The target is a lambda repressor-like DNA-binding protein: MQTLAEIIKEYRSEHNLSLREFSNLCGVSHTYIDKIEKNRDPRNGKAVEPTLDMLEKMSFGLNLTLKELLTKLGKIQPNTQQDDELLKKVNSKEDNEVNELINRLASLDSDDKNAIKKMIDNAYYKAVNTKKE

The starting binder is a nanobody (VHH) of 118 residues: QVQLVEYGGGSVQAGGYLRLSCVASGSTFSNYSFGWYRQAPGKERELVASINNNGYKDYADSVKGRFTISRDNAKNTVYLQMNSLKPEDTAVYYCAAIDYYDPNERYWGQGTQVTVSS

This is the structural model for those sequences.
Amino acid sequence: MQTLAEIIKEYRSEHNLSLREFSNLCGVSHTYIDKIEKNRDPRNGKAVEPTLDMLEKMSFGLNLTLKELLTKLGKIQPNTQQDDELLKKVNSKEDNEVNELINRLASLDSDDKNAIKKMIDNAYYKAVNTKKE
Amino acid sequence: QVQLVEYGGGSVQAGGYLRLSCVASGSTFSNYSFGWYRQAPGKERELVASINNNGYKDYADSVKGRFTISRDNAKNTVYLQMNSLKPEDTAVYYCAAIDYYDPNERYWGQGTQVTVSS
């Protein structure tokens, strides 16, 4: 389990991203990200707590899904044996159209595959946000 | 790998304006965040303005209200409109791109000179 500050600092260091560059990738002000990075120490007062919308924007800049970010933060349990068993059960119900698309993706070269993955991720985030409304 | 070419540099008098262009080729334009950087002689390169792949913009305090960054995805081009230019804005201006999905590498243009005389 990591703090959001630790996750952001590690990502920026690994990728040689300045505070402003990372904030731009997220689409969030660099002042807000700076506040998040500095607010890692426990206090008796209220800490900075990002909204779910802000966590989603930060997950985009971290190249993570929102679920992966929440798992790293300890807000939800990781995708485990239970989740894997549920996914196997859903897949065995034979969504043949989805399975066929997966097979077609597997046959693409790396450049085309990466481009389509980015498109799928963007569409998925739109769908998740629309359902919450 | 994206390739970047800057256009529009030149000499102007203080209070003038210039518009810089950065034309990108060789990769998918929409997957990149772009920035304009500048470097004056004897100084470190500094970020002046940035625009992400969703259109979010940021500016250095020294240029806020005078400079405007924009992007045209149809033309694979990033612009920097520079108004109310000052001699302190004299520098080589560089366009840079960061791939959202592989931000370890920065891609740089060759730079274009902007000279603002009194």
């Amino acid at each position: 389990m990591q703090t959001l500050a630790e996750i952001i600092k590690e990502y920026r260091s690994e990728h040689n991203l300045s505070l402003r560059e990372f904030s731009n990738l997220c689409g969030v002000s660099h002042t807000y990200i700076d506040k998040i990075e500095k607010n890692r120490d426990p206090r008796n007062g209220k800490a900075v707590e990002p909204t779910l919308d802000m966590l989603e924007k930060m997950s985009f800049g971290l190249n993570l899904t929102l679920k992966e970010l929440l798992t790293k933060l300890g807000k939800i349990q990781p995708n485990t044996q239970q989740d894997d068993e549920l996914l196997k059960k859903v897949n065995s119900k034979e969504d043949n159209e989805v399975n066929e698309l997966i097979n077609r993706l597997a046959s693409l070269d790396s450049d085309d595959k990466n481009a389509i993955k980015k498109m799928i991720d963007n569409a998925y985030y739109k769908a998740v946000n629309t359902k919450k409304e | 790998q994206v390739q970047l070419v800057e256009y529009g540099g030149g000499s102007v008098q203080a209070g003038g304006y210039l518009r810089l262009s950065c034309v990108a080729s060789g990769s998918t334009f929409s997957n990149y965040s772009f920035g304009w950087y500048r470097q004056a002689p004897g100084k470190e390169r500094e970020l002046v303005a940035s625009i992400n792949n969703n259109g979010y913009k940021d500016y250095a305090d020294s240029v806020k209200g005078r400079f405007t960054i924009s992007r045209d995805n149809a033309k694979n081009t990033v612009y920097l409109q520079m108004n109310s230019l000052k001699p302190e804005d004299t520098a080589v201006y560089y366009c840079a791109a960061i791939d959202y999905y592989d931000p370890n590498e920065r891609y740089w243009g060759q730079g274009t000179q902007v000279t603002v005389s009194s």

Residues are numbered sequentially along each chain, not by an antibody scheme. The site on the target includes the helical residues H15, R20, E21, N24 and F60, together with the loop residues N16, L17, G27, V28 and S29. It offers a mix of charges, hydrogen-bonding groups and nonpolar surface, which the nanobody meets mainly with its CDR2 and CDR3 loops.

Every structure here, and every judgment of whether a change strengthens, weakens or maintains binding, comes from computation rather than measurement. Each step mutates the running best, initially the starting binder, and is compared with it.

Q: Step 1 makes Y101W/P103A in CDR3. What comes of a larger aromatic ring and the removal of a proline?

A: The pair is predicted to be damaging. In the starting binder, Y101 rests against target K118, and P103 against target H15 and L17. The variant cannot be placed on the target with confidence, so its contacts are unknown. Proline both stiffens a loop and supplies packing surface, which may be missed here, but the bulk of tryptophan could also be responsible.

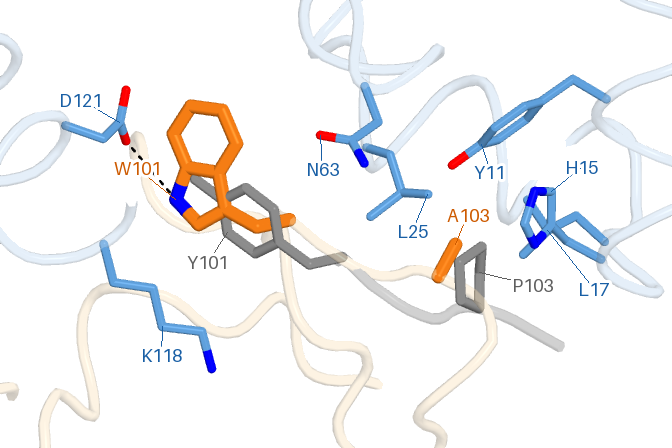
Y101W/P103A near target H15, L17 and K118, with old side chains in gray, new ones in orange and target residues in blue. Dashes in these pictures mark polar contacts in a single prediction; the text goes by what most predictions agree on, which may be fewer bonds.

Q: Step 2, N54R/I98T, adds a positive charge to CDR2 and a small polar residue to CDR3. How does it fare?

A: It comes out behind in the prediction. Binder N54 only grazes target F60, while binder I98 lies against target E21. No reliable complex emerges for the variant. Threonine offers less nonpolar surface than isoleucine, and a long charged side chain may sit poorly near a phenylalanine, but the two effects cannot be separated.

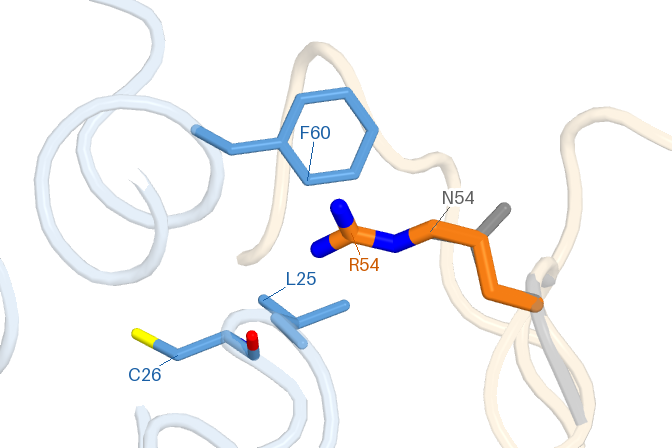
N54R overlaid on the earlier pose, with target L25, C26 and F60.

Q: Step 3 combines an aromatic residue in CDR2 with a lysine in CDR3. What does N52Y/Y100K do?

A: It is expected to hurt. Binder N52 sits against target N24 and hydrogen-bonds to its backbone, and binder Y100 leans on target F60. With both replaced, the nanobody's position is uncertain. Tyrosine probably cannot reproduce the short reach of asparagine's amide, and lysine puts a charge where two aromatic residues met.

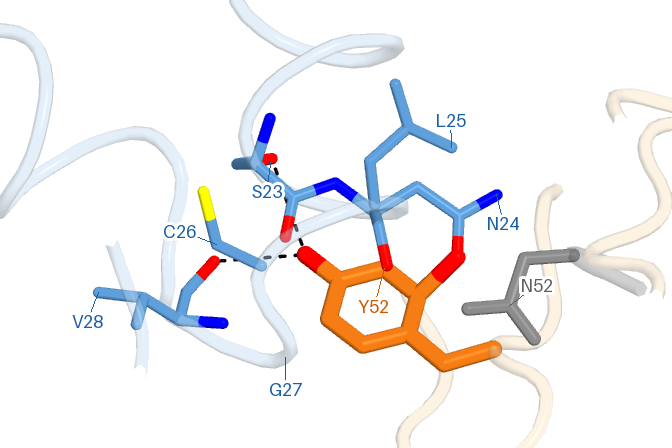
N52Y beside the target stretch from S23 to V28.

Q: Step 4 is a single CDR2 mutation, Y56S, which keeps a hydroxyl and removes the ring. What is the effect?

A: The mutation is predicted to diminish binding. Binder Y56 covers target G27 and V28 and makes a hydrogen bond to the backbone of target S29. The serine variant has no dependable placement. Glycine leaves the target's backbone exposed, which suits a flat ring, and serine is probably too short either to cover that surface or to reach the same hydrogen-bond partner.

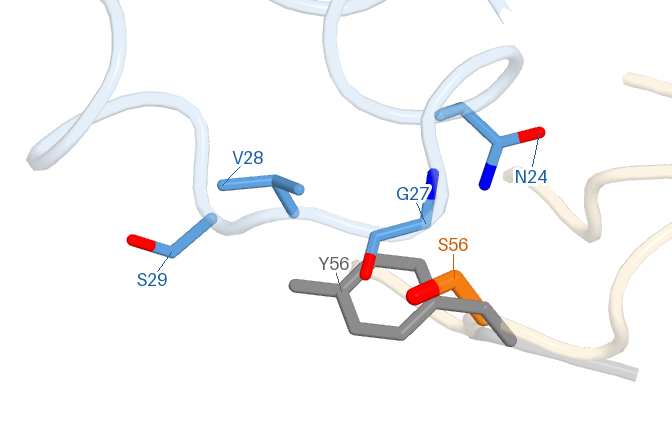
Y56S overlaid on the earlier pose, with target N24, G27, V28 and S29.

Q: In step 5, R106A exchanges a CDR3 arginine for alanine. How does the variant compare?

A: The prediction puts it behind the running best. Binder R106 forms a salt bridge with target E21 and a hydrogen bond to the backbone of target N16. Alanine's side chain can do neither, and the modelled complex becomes unreliable. Since nothing else changes, the arginine appears to matter, probably through its charge and reach.

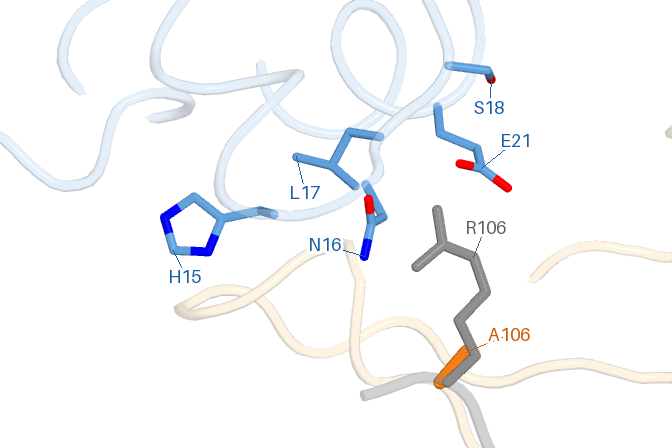
R106A overlaid on the earlier pose, with target N16, L17 and E21.

Q: Step 6, N31R/I98R, places arginines in CDR1 and CDR3. What follows?

A: This combination is predicted to be damaging, and the starting binder remains the running best. Binder N31 has no consistent partner on the target, whereas I98 touches target E21. An arginine might seem a good match for that glutamate, yet no convincing bound arrangement appears. Crowding or repulsion near binder R106, which already pairs with it, is one possibility, though N31R may contribute too.

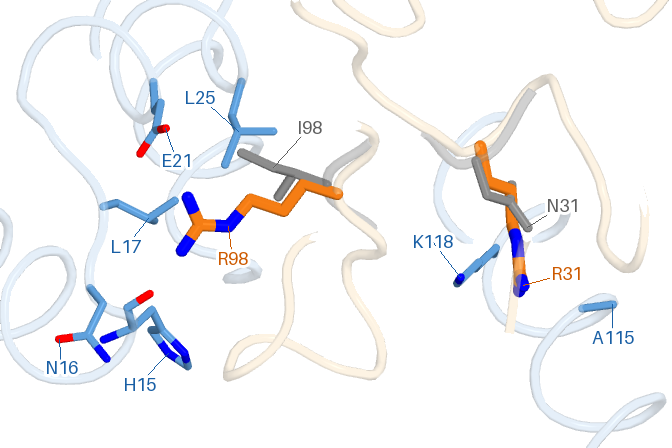
N31R/I98R overlaid on the earlier pose, with target L17, E21, L25 and K118.

Q: Step 7 lengthens a CDR2 side chain with S50M. What happens?

A: S50M is predicted to boost binding and becomes part of the running best. Binder S50 touches target N24 and hydrogen-bonds to it. M50 lies against both E21 and N24 of the target, and it bonds to N24 through its own backbone. The nanobody also shifts on the target, and its framework residue D61 gains a salt bridge with target R20. The flexible methionine plausibly fills space along the helix, although some of the benefit may come through the shift.

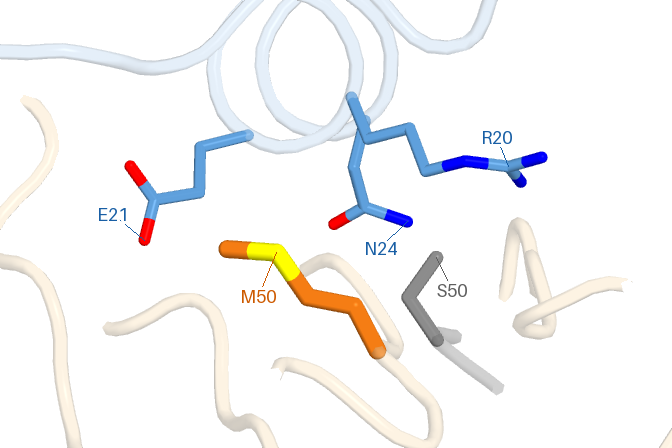
S50M with target R20, E21 and N24.

Q: Step 8, Y101A/N104F, takes an aromatic ring from one CDR3 position and adds one at another. How does that turn out?

A: The variant comes out far behind in the prediction. In the shifted complex, binder Y101 merely brushes target N63, while binder N104 rests on target H15 and hydrogen-bonds to it. The variant cannot be positioned reliably. Phenylalanine is bulky and lacks the amide's hydrogen-bonding groups, making it a reasonable suspect, but the tyrosine might also support the loop's shape.

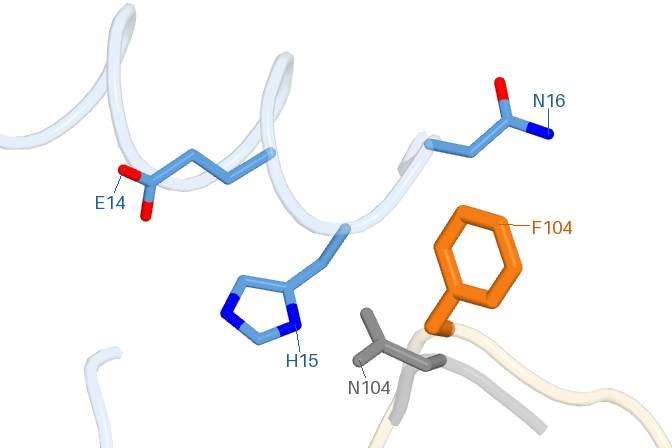
N104F with target E14, H15 and N16.

Q: Step 9 puts two smaller residues in CDR3 through Y100I/N104S. What is the result?

A: The pair is predicted to be advantageous, and both mutations are carried forward. Binder Y100 contacts target L25 and F60 and hydrogen-bonds to the L25 backbone. I100 gives up the L25 contacts, stays against F60 and makes a backbone hydrogen bond to target N63. Binder S104 retains the hydrogen bond to target H15 without asparagine's packing. Alongside step 8, this suggests that a small polar residue suits position 104, although neither mutation is tested alone.

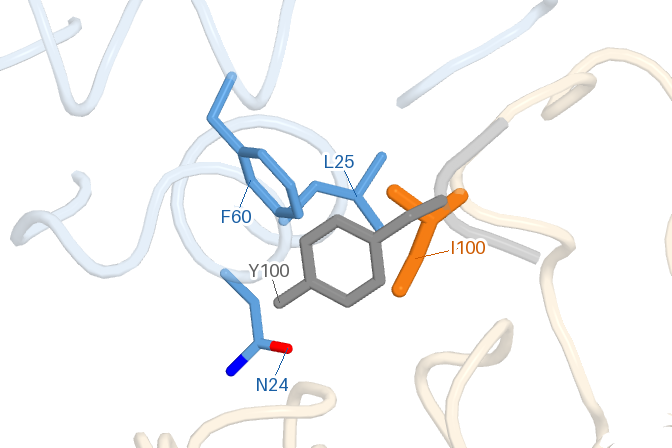
Y100I with target N24, L25 and F60.

Q: Step 10, Y56W/D58F, makes CDR2 more aromatic. Where does it stand against the running best?

A: It is expected to hurt badly. Binder Y56 now spans target N24, G27 and V28, with hydrogen bonds to N24 and the S29 backbone, and binder D58 forms a salt bridge with target R20. The variant yields no trustworthy complex. Phenylalanine removes the negative charge facing that arginine, and tryptophan may not fit where tyrosine does. Either could account for the loss.

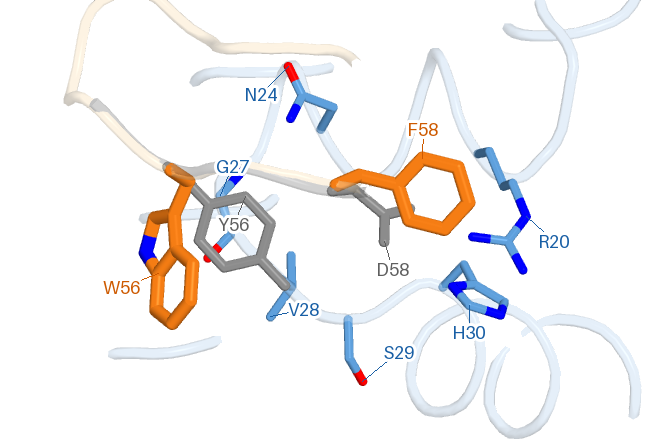
Y56W/D58F overlaid on the earlier pose, with target R20, N24, G27, V28 and S29.

Q: Step 11 removes two negative charges from CDR3 with D99Y/D102N. What does the prediction say?

A: The variant comes out ahead and becomes the running best. Neither aspartate has a lasting contact with the target, and Y99 has none either, but N102 gains a hydrogen bond to target H15. Elsewhere, binder P103 picks up target L25, while binder I98 loses its contact with target E21. The new bond and adjusted packing may explain the gain, as may reduced negative charge near the target's glutamates. The contacts do not reveal whether Y99 contributes.

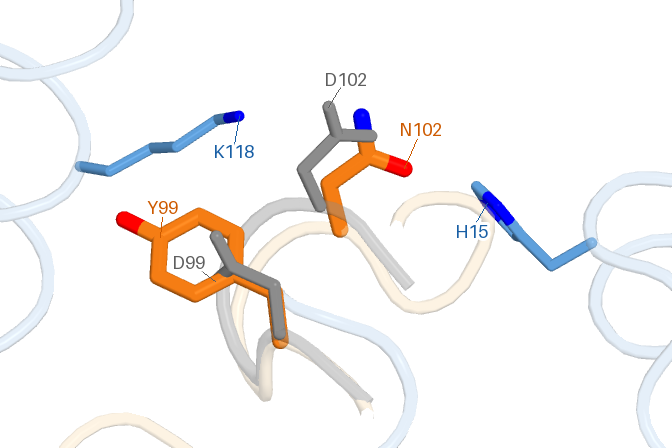
D99Y/D102N with target H15 and K118, the earlier binder overlaid on the new pose.

Q: Step 12 tries Y59K/I98L, a lysine in CDR2 and an isomer swap in CDR3. What difference does it make?

A: The pair is predicted to be tolerated, with no clear gain, so it is not kept. Binder position 59 hydrogen-bonds to target R20 through its backbone, which lysine supplies just as tyrosine does. Binder I98 only skims target L25, and L98 only skims target L17. Neither side chain seems to carry much of the interface at this point.

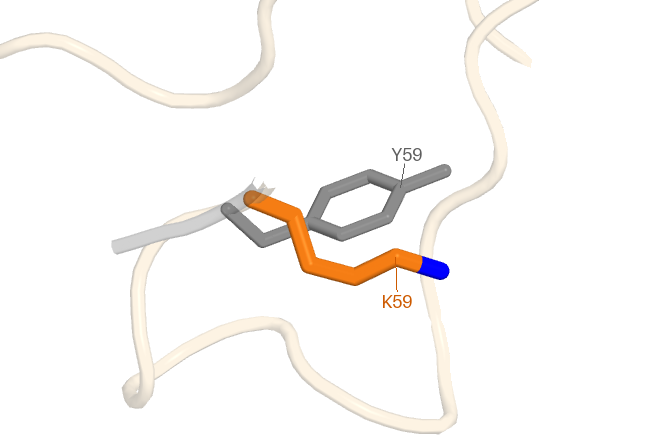
Y59K, with no target residue close enough to be drawn.

Q: Step 13 brings a branched nonpolar residue to CDR2 and an arginine to CDR3. How does N52I/Y101R perform?

A: Predicted binding is sharply diminished. Binder N52 nestles against target N24, with hydrogen bonds involving the backbone of each, and the backbone of binder Y101 bonds to target N63. Where the variant would sit is unclear. Arginine could in principle keep a backbone bond, whereas isoleucine has no side-chain amide. That points tentatively to position 52, as step 3 might, but both steps include another mutation.

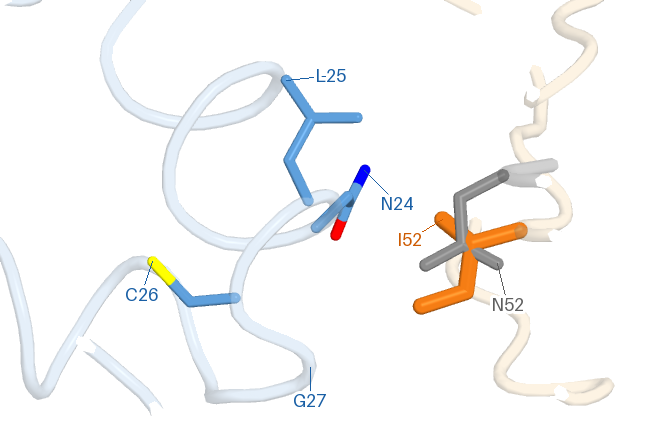
N52I with target N24, L25, C26 and G27.

Q: Step 14, Y56H/D58Y, gives CDR2 a smaller ring at one position and a new ring at another. What is the outcome?

A: It is predicted to be severely damaging. The running best uses Y56 to cover target N24, G27 and V28, and D58 to pair with target R20. No credible placement is found once both change. Histidine offers a smaller, more polar face, and tyrosine cannot replace a salt bridge. Loss of the aspartate is shared with step 10, but position 56 changes both times, so the cause stays open.

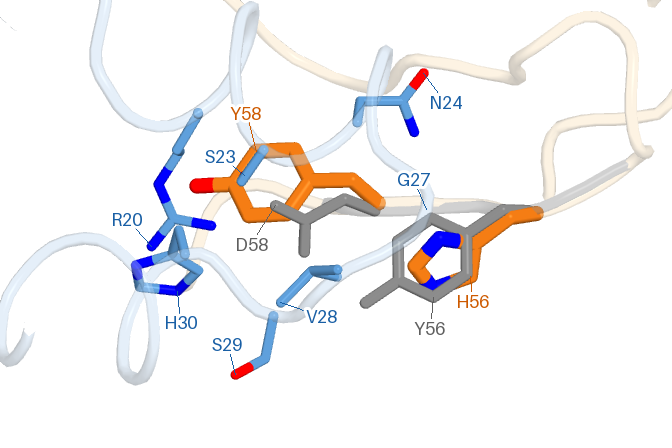
Y56H/D58Y overlaid on the earlier pose, with target R20, N24, G27, V28 and S29.

Q: Step 15, M50S/Y56F, restores the original serine and removes a tyrosine's hydroxyl, both in CDR2. How does it compare?

A: It comes out about level in the prediction, and the running best stays unchanged. Binder M50 touches target E21, N24 and L25, whereas S50 touches and hydrogen-bonds to N24 alone. F56 still covers target N24, G27 and V28 but lacks the hydrogen bonds of Y56. Elsewhere, binder S33 gains a hydrogen bond to target N24, binder N52 loses its backbone bond to that residue, and binder I98 returns to target E21. Together with step 4, this suggests that the ring matters more than the hydroxyl. The regained contacts may offset the loss of methionine, though the two mutations could also mask each other.

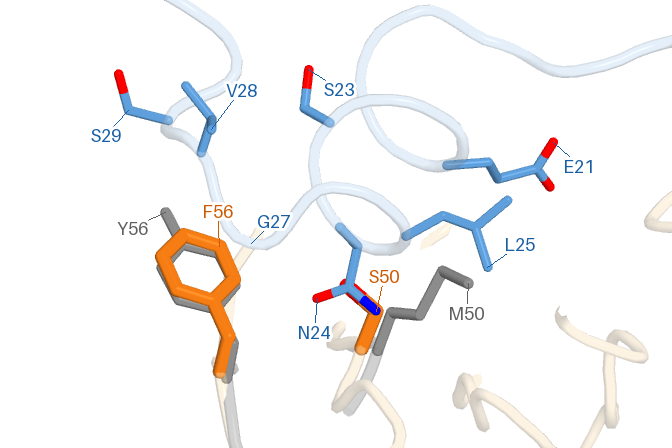
M50S/Y56F with target E21, N24, L25, G27, V28 and S29.

The overall best design comes from step 11 and carries S50M/D99Y/Y100I/D102N/N104S: QVQLVEYGGGSVQAGGYLRLSCVASGSTFSNYSFGWYRQAPGKERELVAMINNNGYKDYADSVKGRFTISRDNAKNTVYLQMNSLKPEDTAVYYCAAIYIYNPSERYWGQGTQVTVSS

It comes out far ahead of the starting binder in the prediction, and its interface is modelled with moderate confidence.

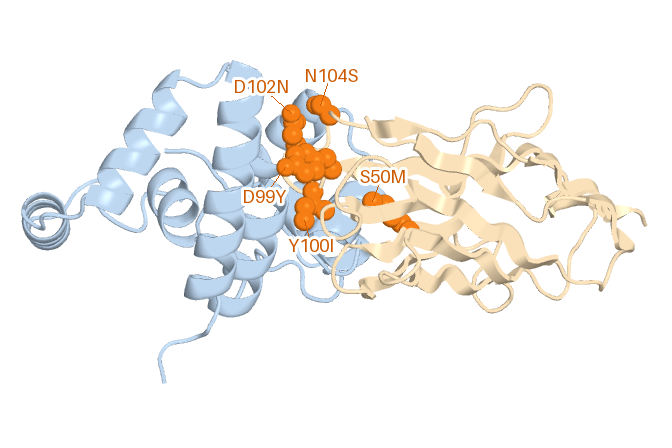
The whole final complex, with the target in pale blue, the binder in pale orange and side chains that differ from the start as orange spheres.

Against this target, the predictions favor a binder that matches the neighboring charges of target R20 and E21. Acidic binder residues D58 and D61 pair with the arginine, supported by L47 and the backbone at position 59. Binder R106 pairs with the glutamate, which also takes a hydrogen bond from framework Y37.

Around target N24 and the following loop, they favor a compact amide at binder position 52 and a tyrosine-sized ring at 56. Methionine at 50 is expected to help as a single change, although serine does about as well in a later design alongside F56. In CDR3, the favored arrangement has small polar residues at 102 and 104 bonding to target H15, with P103 between them against target Y11, H15, L17 and L25. Y99 and I100 belong to favored pairs, but their individual value is unknown.

The predictions argue most directly against cutting binder Y56 down to serine or R106 to alanine. With less certainty, because the mutations come in pairs, they also disfavor aromatic residues at 58 or 104, larger side chains at 52, and the tested replacements of Y101 and P103.